The target here is biotin--[biotin carboxyl-carrier protein] ligase, the enzyme that attaches biotin to its carrier protein; the sequence shown may be only one domain of it. The binder is a 63-residue minibinder, changed by a few mutations at a time, each set made on the running best. Structures and outcomes alike come from a prediction model, so treat every effect on binding as a reasonable guess rather than a measurement.

Target sequence: MKIIKLDATESTNTFLKDLSRTDIVDDYTVVWAKHQTKGRGQMNGSWQTEPGKNLTFSVLKKISGFQLDQHFMLNMIVSIAVFRTLAEFQIPKIKVKWPNDIMSGSKKICGILIENNLVGAALKSLVIGIGLNVNQTVFPGNPKASSLFNQTGQMYDLETVLQRLLQNLKLGFAQFETGPSEDVFKEYQSLLFRKGIASTFQSGNGKMFSGIIQGVSDDGRLRVQLEDDCLAEFDIKEITLLY
Starting binder: KTKTITIEIEDEDDDGKKKKFRFNLEVPEGVDLSKLKIKIKYDKDKDEAILIQGGKPFKMKKL

Predicted starting complex, target first:
């Protein structure tokens, strides 16, 4: 796998997309930045990443015959690959918080952002952005953020963690390309943060309600059992889990 | 004013042998790399890498 290392960039996803527009970029090409100054998935939050403490990278994945309606399946594959990697490093209490966060206990340690690389209406490739908090210790203004170091008391070599993550991504996509997708759904649902636990949610209009996460639908909606025993399905912007 | 941004390319063949190339690019402060129209060409047969910025080629240093 080719790895392009940068001291800094605004967004590794943007850099990789731009590179792929001007030349042929091999499958599994990686852009890894020591510092990302305007990460697209980070524009909604006010927290700083310390340069050189974390992994911020993007991977180009060519998908032949991929359908646009399979985009959440890709998120599940990547989430599982991150889970498997963190399990190898014995990170405690790893769960996947729907739709794109990886948790250790009640703390976010990783965020995933998958963007389609379209030429006209045709899907050419995916750009898979991953931010993993590795050795950073303090997160001012962000009490729900943590790192591998904060969860284990151990410092990690960034390149070692990256290489294991890239290998598990490659294995995860290879399994999807050759096998039935039902196993991906099963594994993802077994990893859901707060599945089966009574939780409080906030709707887009600010109203709070109680429910129990049951799983995800085939198209990636969150399935929640409500107080009246009705099963409701929600898109990403319709609810926020309060925890 | 300018700042130096290090750009490295690493590739690993099937035998696990790593090939590394480096270039130190001078970038005006406040300018993101995405604005510099960077291309990277790797010639496996010649074991060489070239960084192209603004149409101008630079040979990368093999490590």
């Amino acid at each position: 796998m080719k790895i392009i290392k940068l001291d800094a960039t605004e967004s590794t996803n943007t850099f990789l997309k731009d590179l792929s527009r001007t030349d042929i970029v091999d499958d599994y090409t990686v852009v890894w930045a020591k510092h990302q100054t305007k990460g697209r998935g980070q524009m909604n939050g006010s927290w700083q990443t310390e340069p050189g403490k974390n992994l911020t990278f993007s991977v180009l994945k060519k998908i032949s015959g991929f359908q646009l309606d399979q985009h959440f399946m890709l998120n599940m594959i990547v989430s599982i690959a991150v889970f498997r990697t963190l399990a190898e490093f014995q990170i405690p209490k790893i769960k996947v918080k729907w739709p794109n966060d990886i948790m250790s206990g009640s703390k976010k340690i990783c965020g995933i952002l998958i963007e389609n690389n379209l030429v006209g209406a045709a899907l050419k490739s995916l750009v898979i952005g991953i931010g993993l908090n590795v050795n950073q210790t303090v997160f001012p203004g962000n009490p729900k953020a943590s790192s591998l170091f904060n969860q284990t008391g151990q410092m990690y070599d960034l390149e070692t963690v990256l290489q294991r993550l890239l290998q598990n991504l490659k294995l995860g996509f290879a399994q999807f390309e050759t096998g039935p997708s039902e196993d991906v759904f099963k594994e993802y649902q077994s990893l859901l943060f707060r599945k089966g636990i009574a939780s409080t949610f906030q709707s887009g209009n600010g109203k709070m309600f109680s429910g129990i996460i049951q799983g995800v639908s085939d198209d990636g909606r969150l399935r929640v059992q409500l107080e009246d025993d009705c099963l409701a399905e929600f898109d990403i912007k319709e609810i926020t889990l309060l925890y | 004013k300018t700042k130096t941004i290090t750009i490295e390319i690493e590739d690993e063949d099937d035998d696990g042998k790593k090939k590394k190339f480096r270039f130190n690019l001078e970038v005006p402060e406040g300018v993101d790399l995405s604005k510099l129209k960077i291309k990277i060409k790797y010639d496996k047969d010649k074991d060489e890498a070239i960084l192209i910025q603004g149409g101008k080629p630079f040979k990368m240093k093999k490590l």

In the starting model, the binder's first strand pairs with the target strand running from M1 to D7. Binder residues T6, E8 and E10 share backbone hydrogen bonds with the target's D7, K5 and I3, while I7 rests on L6. A binder loop brings D32 to the target's T9 and E10, and L33 and I38 to F15. Further along, binder I40 meets I4, K39 lies on T22, and K41 forms a salt bridge with D23. Binder K18 pairs with the target's E159.

The first candidate carries E8F, L33V, K39W and I40Y. E8 bonds to the target's K5 through its backbone, L33 covers L6 and F15, K39 lies against T22, and I40 sits on I4. Predicted affinity falls sharply, and the running best stays put. The model finds no placement it trusts, so there are no new contacts to read. The large aromatic rings at 39 and 40 may simply be too bulky, though four mutations arrive together.

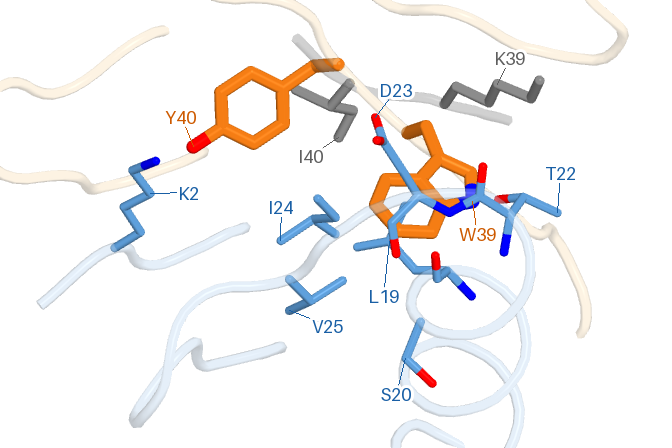
Binder mutations K39W and I40Y laid onto the earlier pose, with old side chains gray, new ones orange and target residues K2, L19, S20, T22, D23, I24 and V25 blue. The close-ups each come from a single predicted structure, whose polar contacts are dashed; the description keeps to bonds found in a majority of the models.

Next come I7V, K19S and L33I. I7 rests on the target's L6, L33 covers L6 and F15, and K19 has no steady contact. Computed binding goes up, and all three mutations are carried forward. V7 and I33 keep their predecessors' partners. Binder S34 now reaches F15 and E12 gains a backbone pairing with M1, while K18 loses its salt bridge with E159. The greasy contacts survive the swaps, which probably helps, but the gain can't be assigned to any one of them.

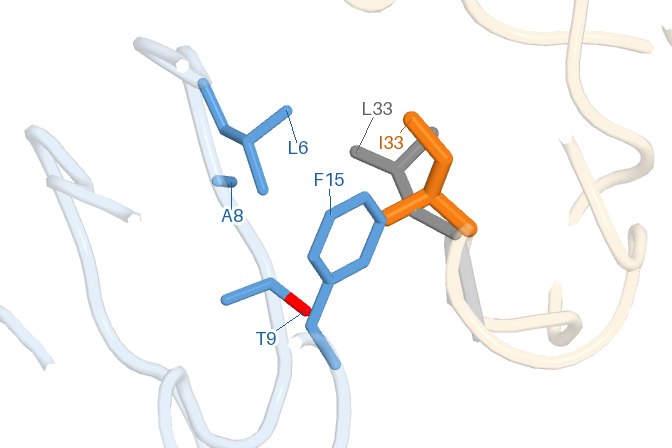
Binder mutation L33I beside target residues L6, A8, T9 and F15.

Another candidate combines E10A, I33L, I38F and K39H. E10 has a backbone pairing with the target's I3 and a salt bridge with K5, but sits near the like-charged E159. I33 covers L6 and F15, I38 touches F15, and K39 bonds to the backbone of T22 and lies on T22 and D23. The model predicts a large loss, so nothing is kept. A10 retains only the backbone pairing, L33 shifts to T9, F38 covers L6 and F15, and H39 keeps only D23. Unmutated D32 also loses its hydrogen bonds to T9 and E10, a likely part of the cost.

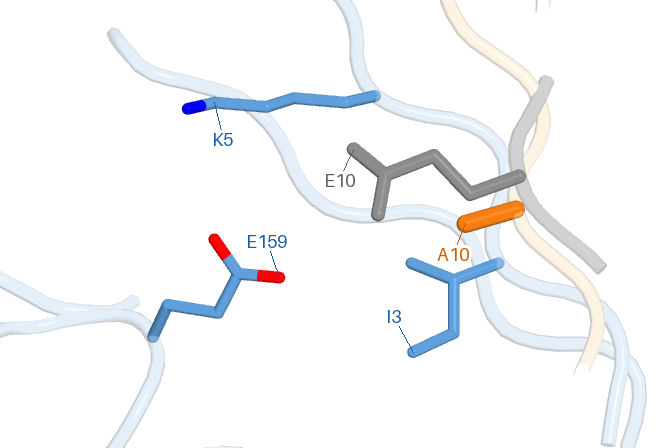
Binder mutation E10A beside target residues I3, K5 and E159.

I5N, D32L, I40K and K41S follow. I5 grazes the target's D7 and A8; D32 hydrogen-bonds to T9 and to the backbone of E10, despite E10's like charge; I40 rests on I4; and K41 pairs with D23. Computed binding drops steeply, and the running best is unchanged. With no dependable pose, the new contacts are unknown. Leucine can't replace aspartate's hydrogen bonds, and serine can't replace lysine's charge, so both losses plausibly contribute.

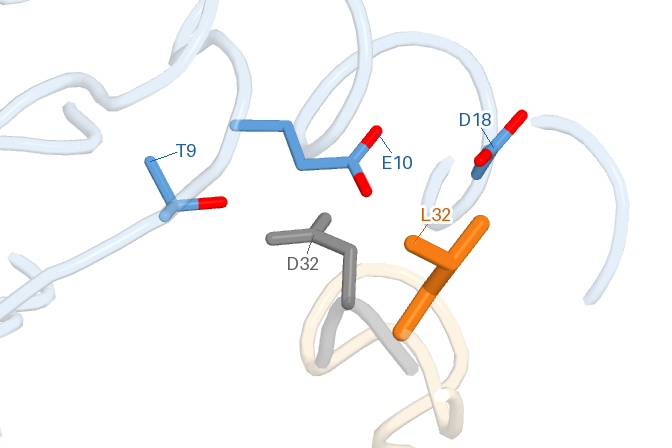
Binder mutation D32L beside target residues T9, E10 and D18.

The next set is V7N, E8D and I38L. V7 rests on the target's L6, E8 pairs with K5 through the backbone, and I38 touches F15. Predicted affinity falls a long way, and the set is dropped. N7 still touches L6 and adds a bond to the backbone of D7; D8 keeps its pairing and leans on K5; L38 only brushes F15. D32 loses its hold on T9, and T6 loses a hydrogen bond to D7. Polar asparagine is probably a poor match for greasy L6, even with its extra bond.

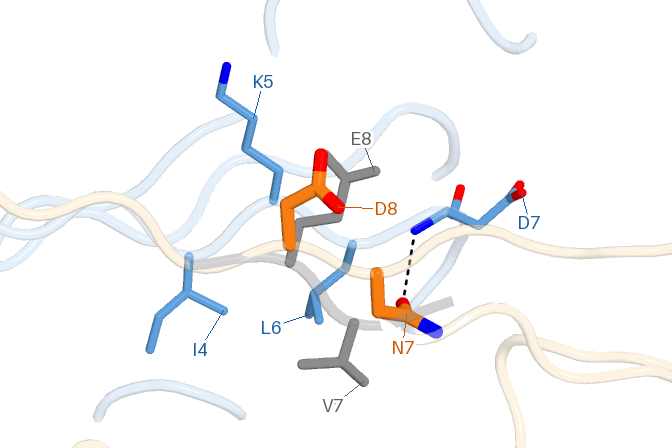
Binder mutations V7N and E8D beside target residues I4, K5, L6 and D7.

I9L and K20R come as a pair. I9 sits on the target's I4, and K20 has no steady contact. Computed binding rises, and both mutations join the running best. L9 makes only light contact with K2, I3 and I4, and R20 still has no steady partner. The contacts don't explain this gain.

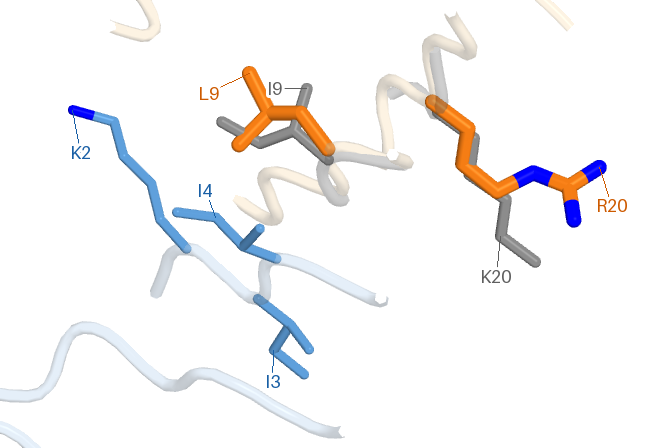
Binder mutations I9L and K20R beside target residues K2, I3 and I4.

Now I5T and E10K are tried. I5 grazes the target's D7 and A8, while E10 pairs with I3 through the backbone, bridges to K5 and sits near E159. The result is a large predicted loss, and neither mutation is kept. T5 grazes the same residues. K10 keeps the backbone pairing and trades the bridge to K5 for one to E159, which looks like a fair exchange on paper. Elsewhere, I33 loses T9, K37 loses T22 and I38 loses F15; that weakened loop may matter more, but the contacts don't show what caused it.

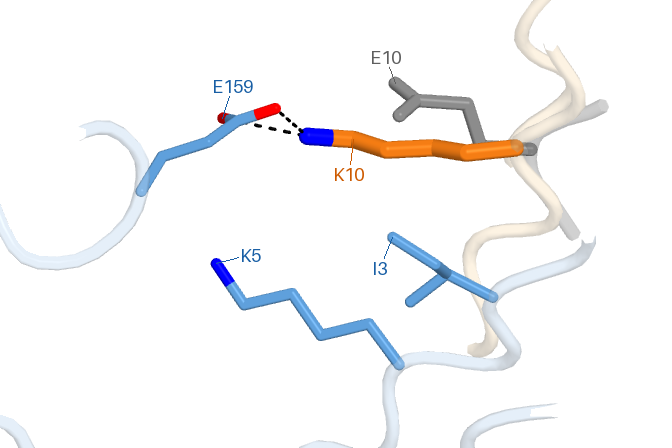
Binder mutation E10K beside target residues I3, K5 and E159.

D11E and K37A make up the next candidate. D11 lies against the target's K2, and K37 against T22. Predicted affinity barely moves, so the running best stays. E11 keeps its contact with K2 and adds a salt bridge to it, while A37 hardly reaches T22. Perhaps the new charge pairing offsets the shorter side chain at 37, or perhaps neither position matters much.

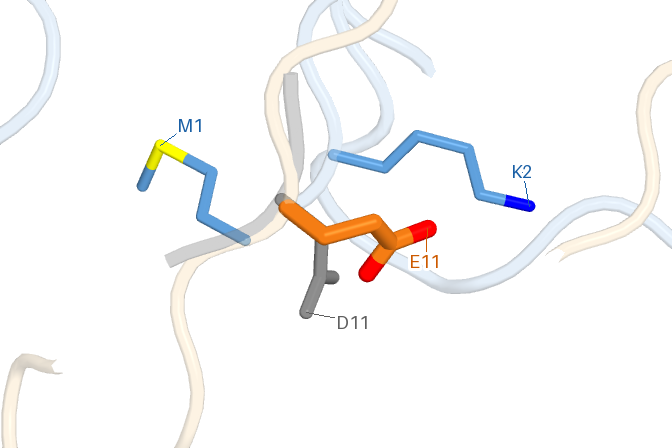
Binder mutation D11E beside target residues M1 and K2.

D11E returns, this time with I5V, E10Y and K37G. The old contacts are those already described: I5 with the target's D7 and A8, E10 with I3, K5 and E159, D11 with K2, and K37 with T22. Computed binding improves, and all four mutations are carried forward. V5 and E11 keep their neighbors, and G37 touches nothing steadily. Y10 keeps the backbone pairing and lies on I3, while binder R20 now bridges to E159. Tyrosine's broad ring likely suits greasy I3, and with E10 gone, E159 has one less like charge nearby. Removing that charge isn't enough by itself to ensure a gain, since the sets with A10 and K10 both fell.

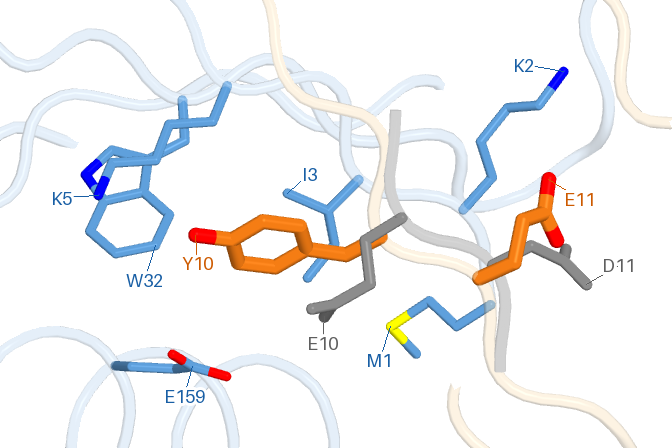
Binder mutations E10Y and D11E beside target residues M1, K2, I3, K5, W32 and E159.

V5M and I38R are next. V5 grazes the target's D7 and A8, and I38 touches F15. Predicted affinity collapses, and the running best holds. The model offers no reliable pose. A charged arginine is a doubtful replacement for a greasy residue facing F15, though V5M may share the blame.

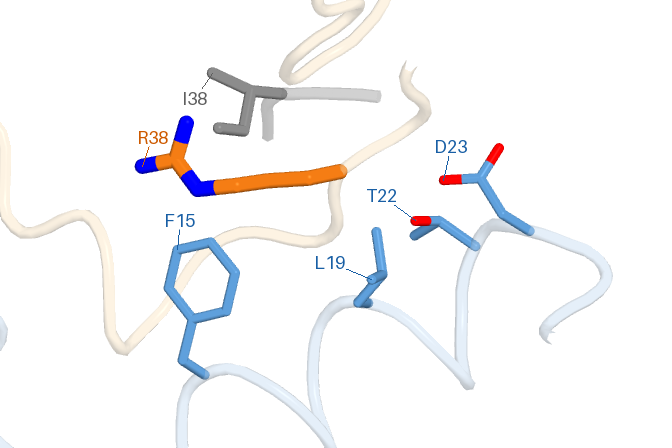
Binder mutation I38R beside target residues F15, L19, T22 and D23.

Another set brings Y10H, R20K, I33L and I38H. Y10 lies on the target's I3, R20 bridges to E159, I33 covers L6, T9 and F15, and I38 touches F15. Again there is a steep predicted loss, and nothing carries over. The new contacts can't be read with any confidence. R20K preserves the positive charge, so the more polar histidines at 10 and 38 are likelier suspects, without proof.

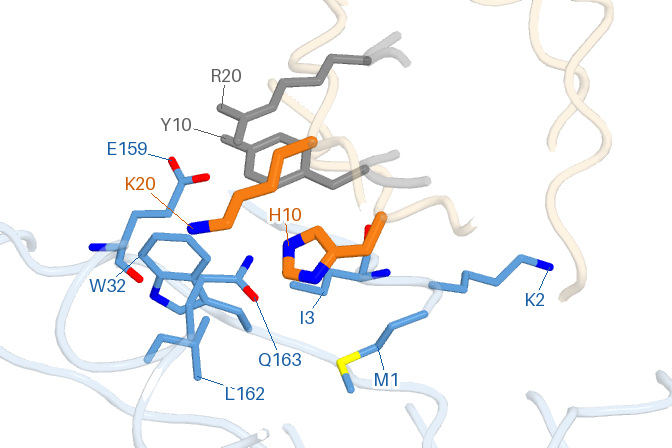
Binder mutations Y10H and R20K laid onto the earlier pose, beside target residues M1, K2, I3, W32, E159, L162 and Q163.

E8A, D32A, S34A and I40D are tested together. E8 pairs with the target's K5 through its backbone, D32 bonds to T9 and to E10's backbone, S34 touches F15, and I40 rests on I4. Computed binding goes down sharply, and the set is discarded. No trusted pose emerges. Alanine can't make D32's side-chain hydrogen bonds, which is one probable cost among four changes.

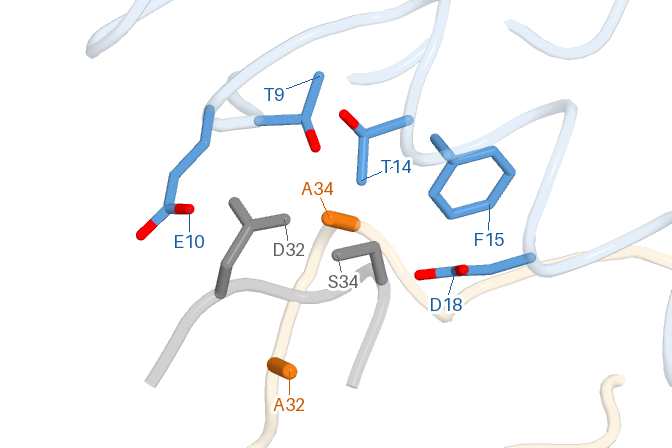
Binder mutations D32A and S34A laid onto the earlier pose, beside target residues T9, E10, T14, F15 and D18.

With D32F and K39P, two polar side chains change. D32 holds the target's T9 and E10, while K39 bonds to the backbone of T22 and lies on T22 and D23. The prediction is much weaker binding, and the running best remains. The pose is too uncertain to interpret. Neither phenylalanine nor proline has a side chain able to replace those hydrogen bonds, a reasonable explanation for the loss.

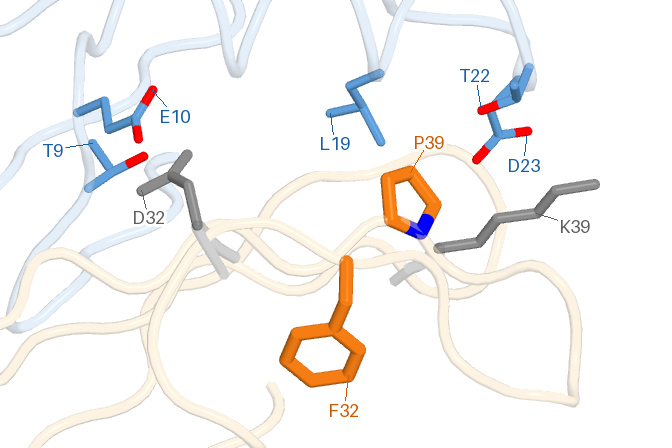
Binder mutations D32F and K39P laid onto the earlier pose, beside target residues T9, E10, L19, T22 and D23.

E12D, I38Q, K39R and I40L follow. E12 pairs with the target's M1 through the backbone, I38 touches F15, K39 holds T22 and D23, and I40 rests on I4. Predicted affinity drops heavily, so none is kept. D12 retains its pairing, but Q38 moves to D18, R39 has no steady contact, and L40 merely grazes L19 and D23. Y10 gains E159 and E11 bridges to K2, yet T6 loses a hydrogen bond to D7. Polar glutamine in place of greasy isoleucine probably contributes to the lost F15 contact.

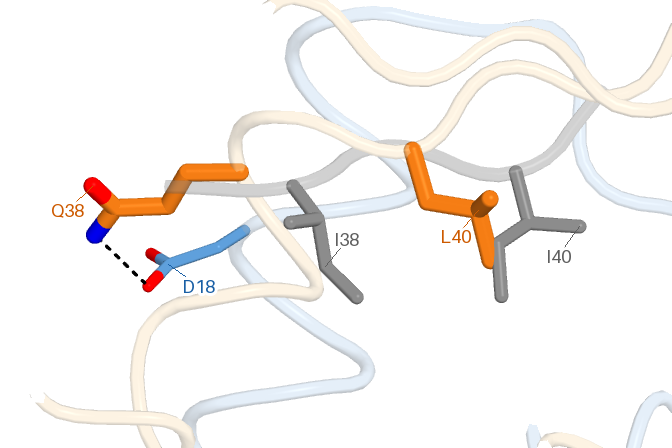
Binder mutations I38Q and I40L beside target residue D18, with the old binder laid onto the new pose.

T6R, S34H and I40D form another candidate. T6 pairs with the target's D7 through the backbone, with further hydrogen bonds and close contact there; S34 touches F15; and I40 rests on I4. Computed binding falls steeply, leaving the running best intact. There is no pose worth reading. Arginine's charge might seem welcome beside D7, so charge at 6 doesn't explain the loss; a charged aspartate facing greasy I4 is a likelier problem.

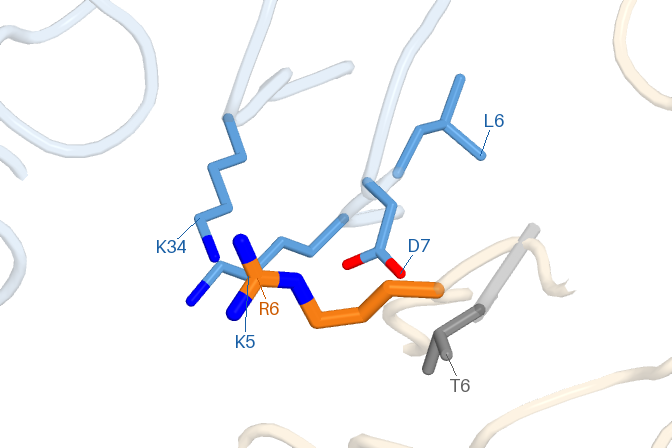
Binder mutation T6R laid onto the earlier pose, beside target residues K5, L6, D7 and K34.

The overall best is therefore the design that brought in I5V, E10Y, D11E and K37G, on top of I7V, K19S, L33I, I9L and K20R. Its predicted affinity is far above the starting design's, and its modelled interface is confident.

Best binder: KTKTVTVELYEEDDDGKKSRFRFNLEVPEGVDISKLGIKIKYDKDKDEAILIQGGKPFKMKKL

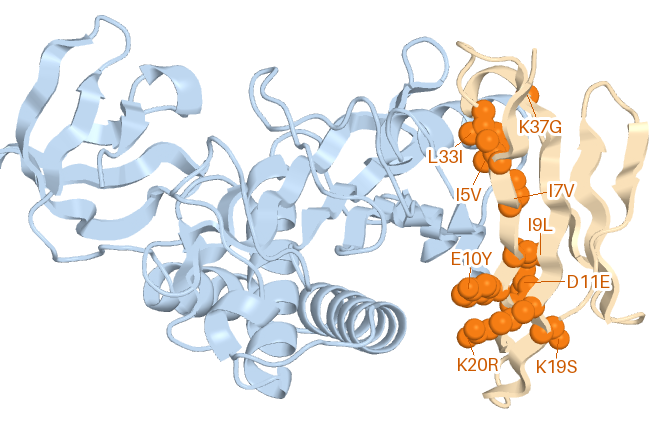
The whole final complex, with the target pale blue, the binder pale orange and side chains that differ from the start shown as orange spheres.

What does this target want from a binder? The predictions favor a strand that pairs with the target's M1-to-D7 strand through the backbones of binder residues 6, 8, 10 and 12. Between them, a small greasy residue at 7 suits L6, and tyrosine at 10 suits I3. In the loop, aspartate at 32 holds T9 and E10, and isoleucines at 33 and 38 cover the greasy patch around F15. Isoleucine at 40 meets I4, while lysines at 39 and 41 serve T22 and D23. Arginine at 20 can answer E159. Position 37 seems tolerant, with alanine roughly neutral and glycine part of a gain.

The predictions advise against losing the polar side chain at 32, or putting polar or charged residues at 38 and 40. Even greasy swaps there came only in sets that fell. Every one of these mutations had company, so these are well-supported suspicions rather than isolated effects.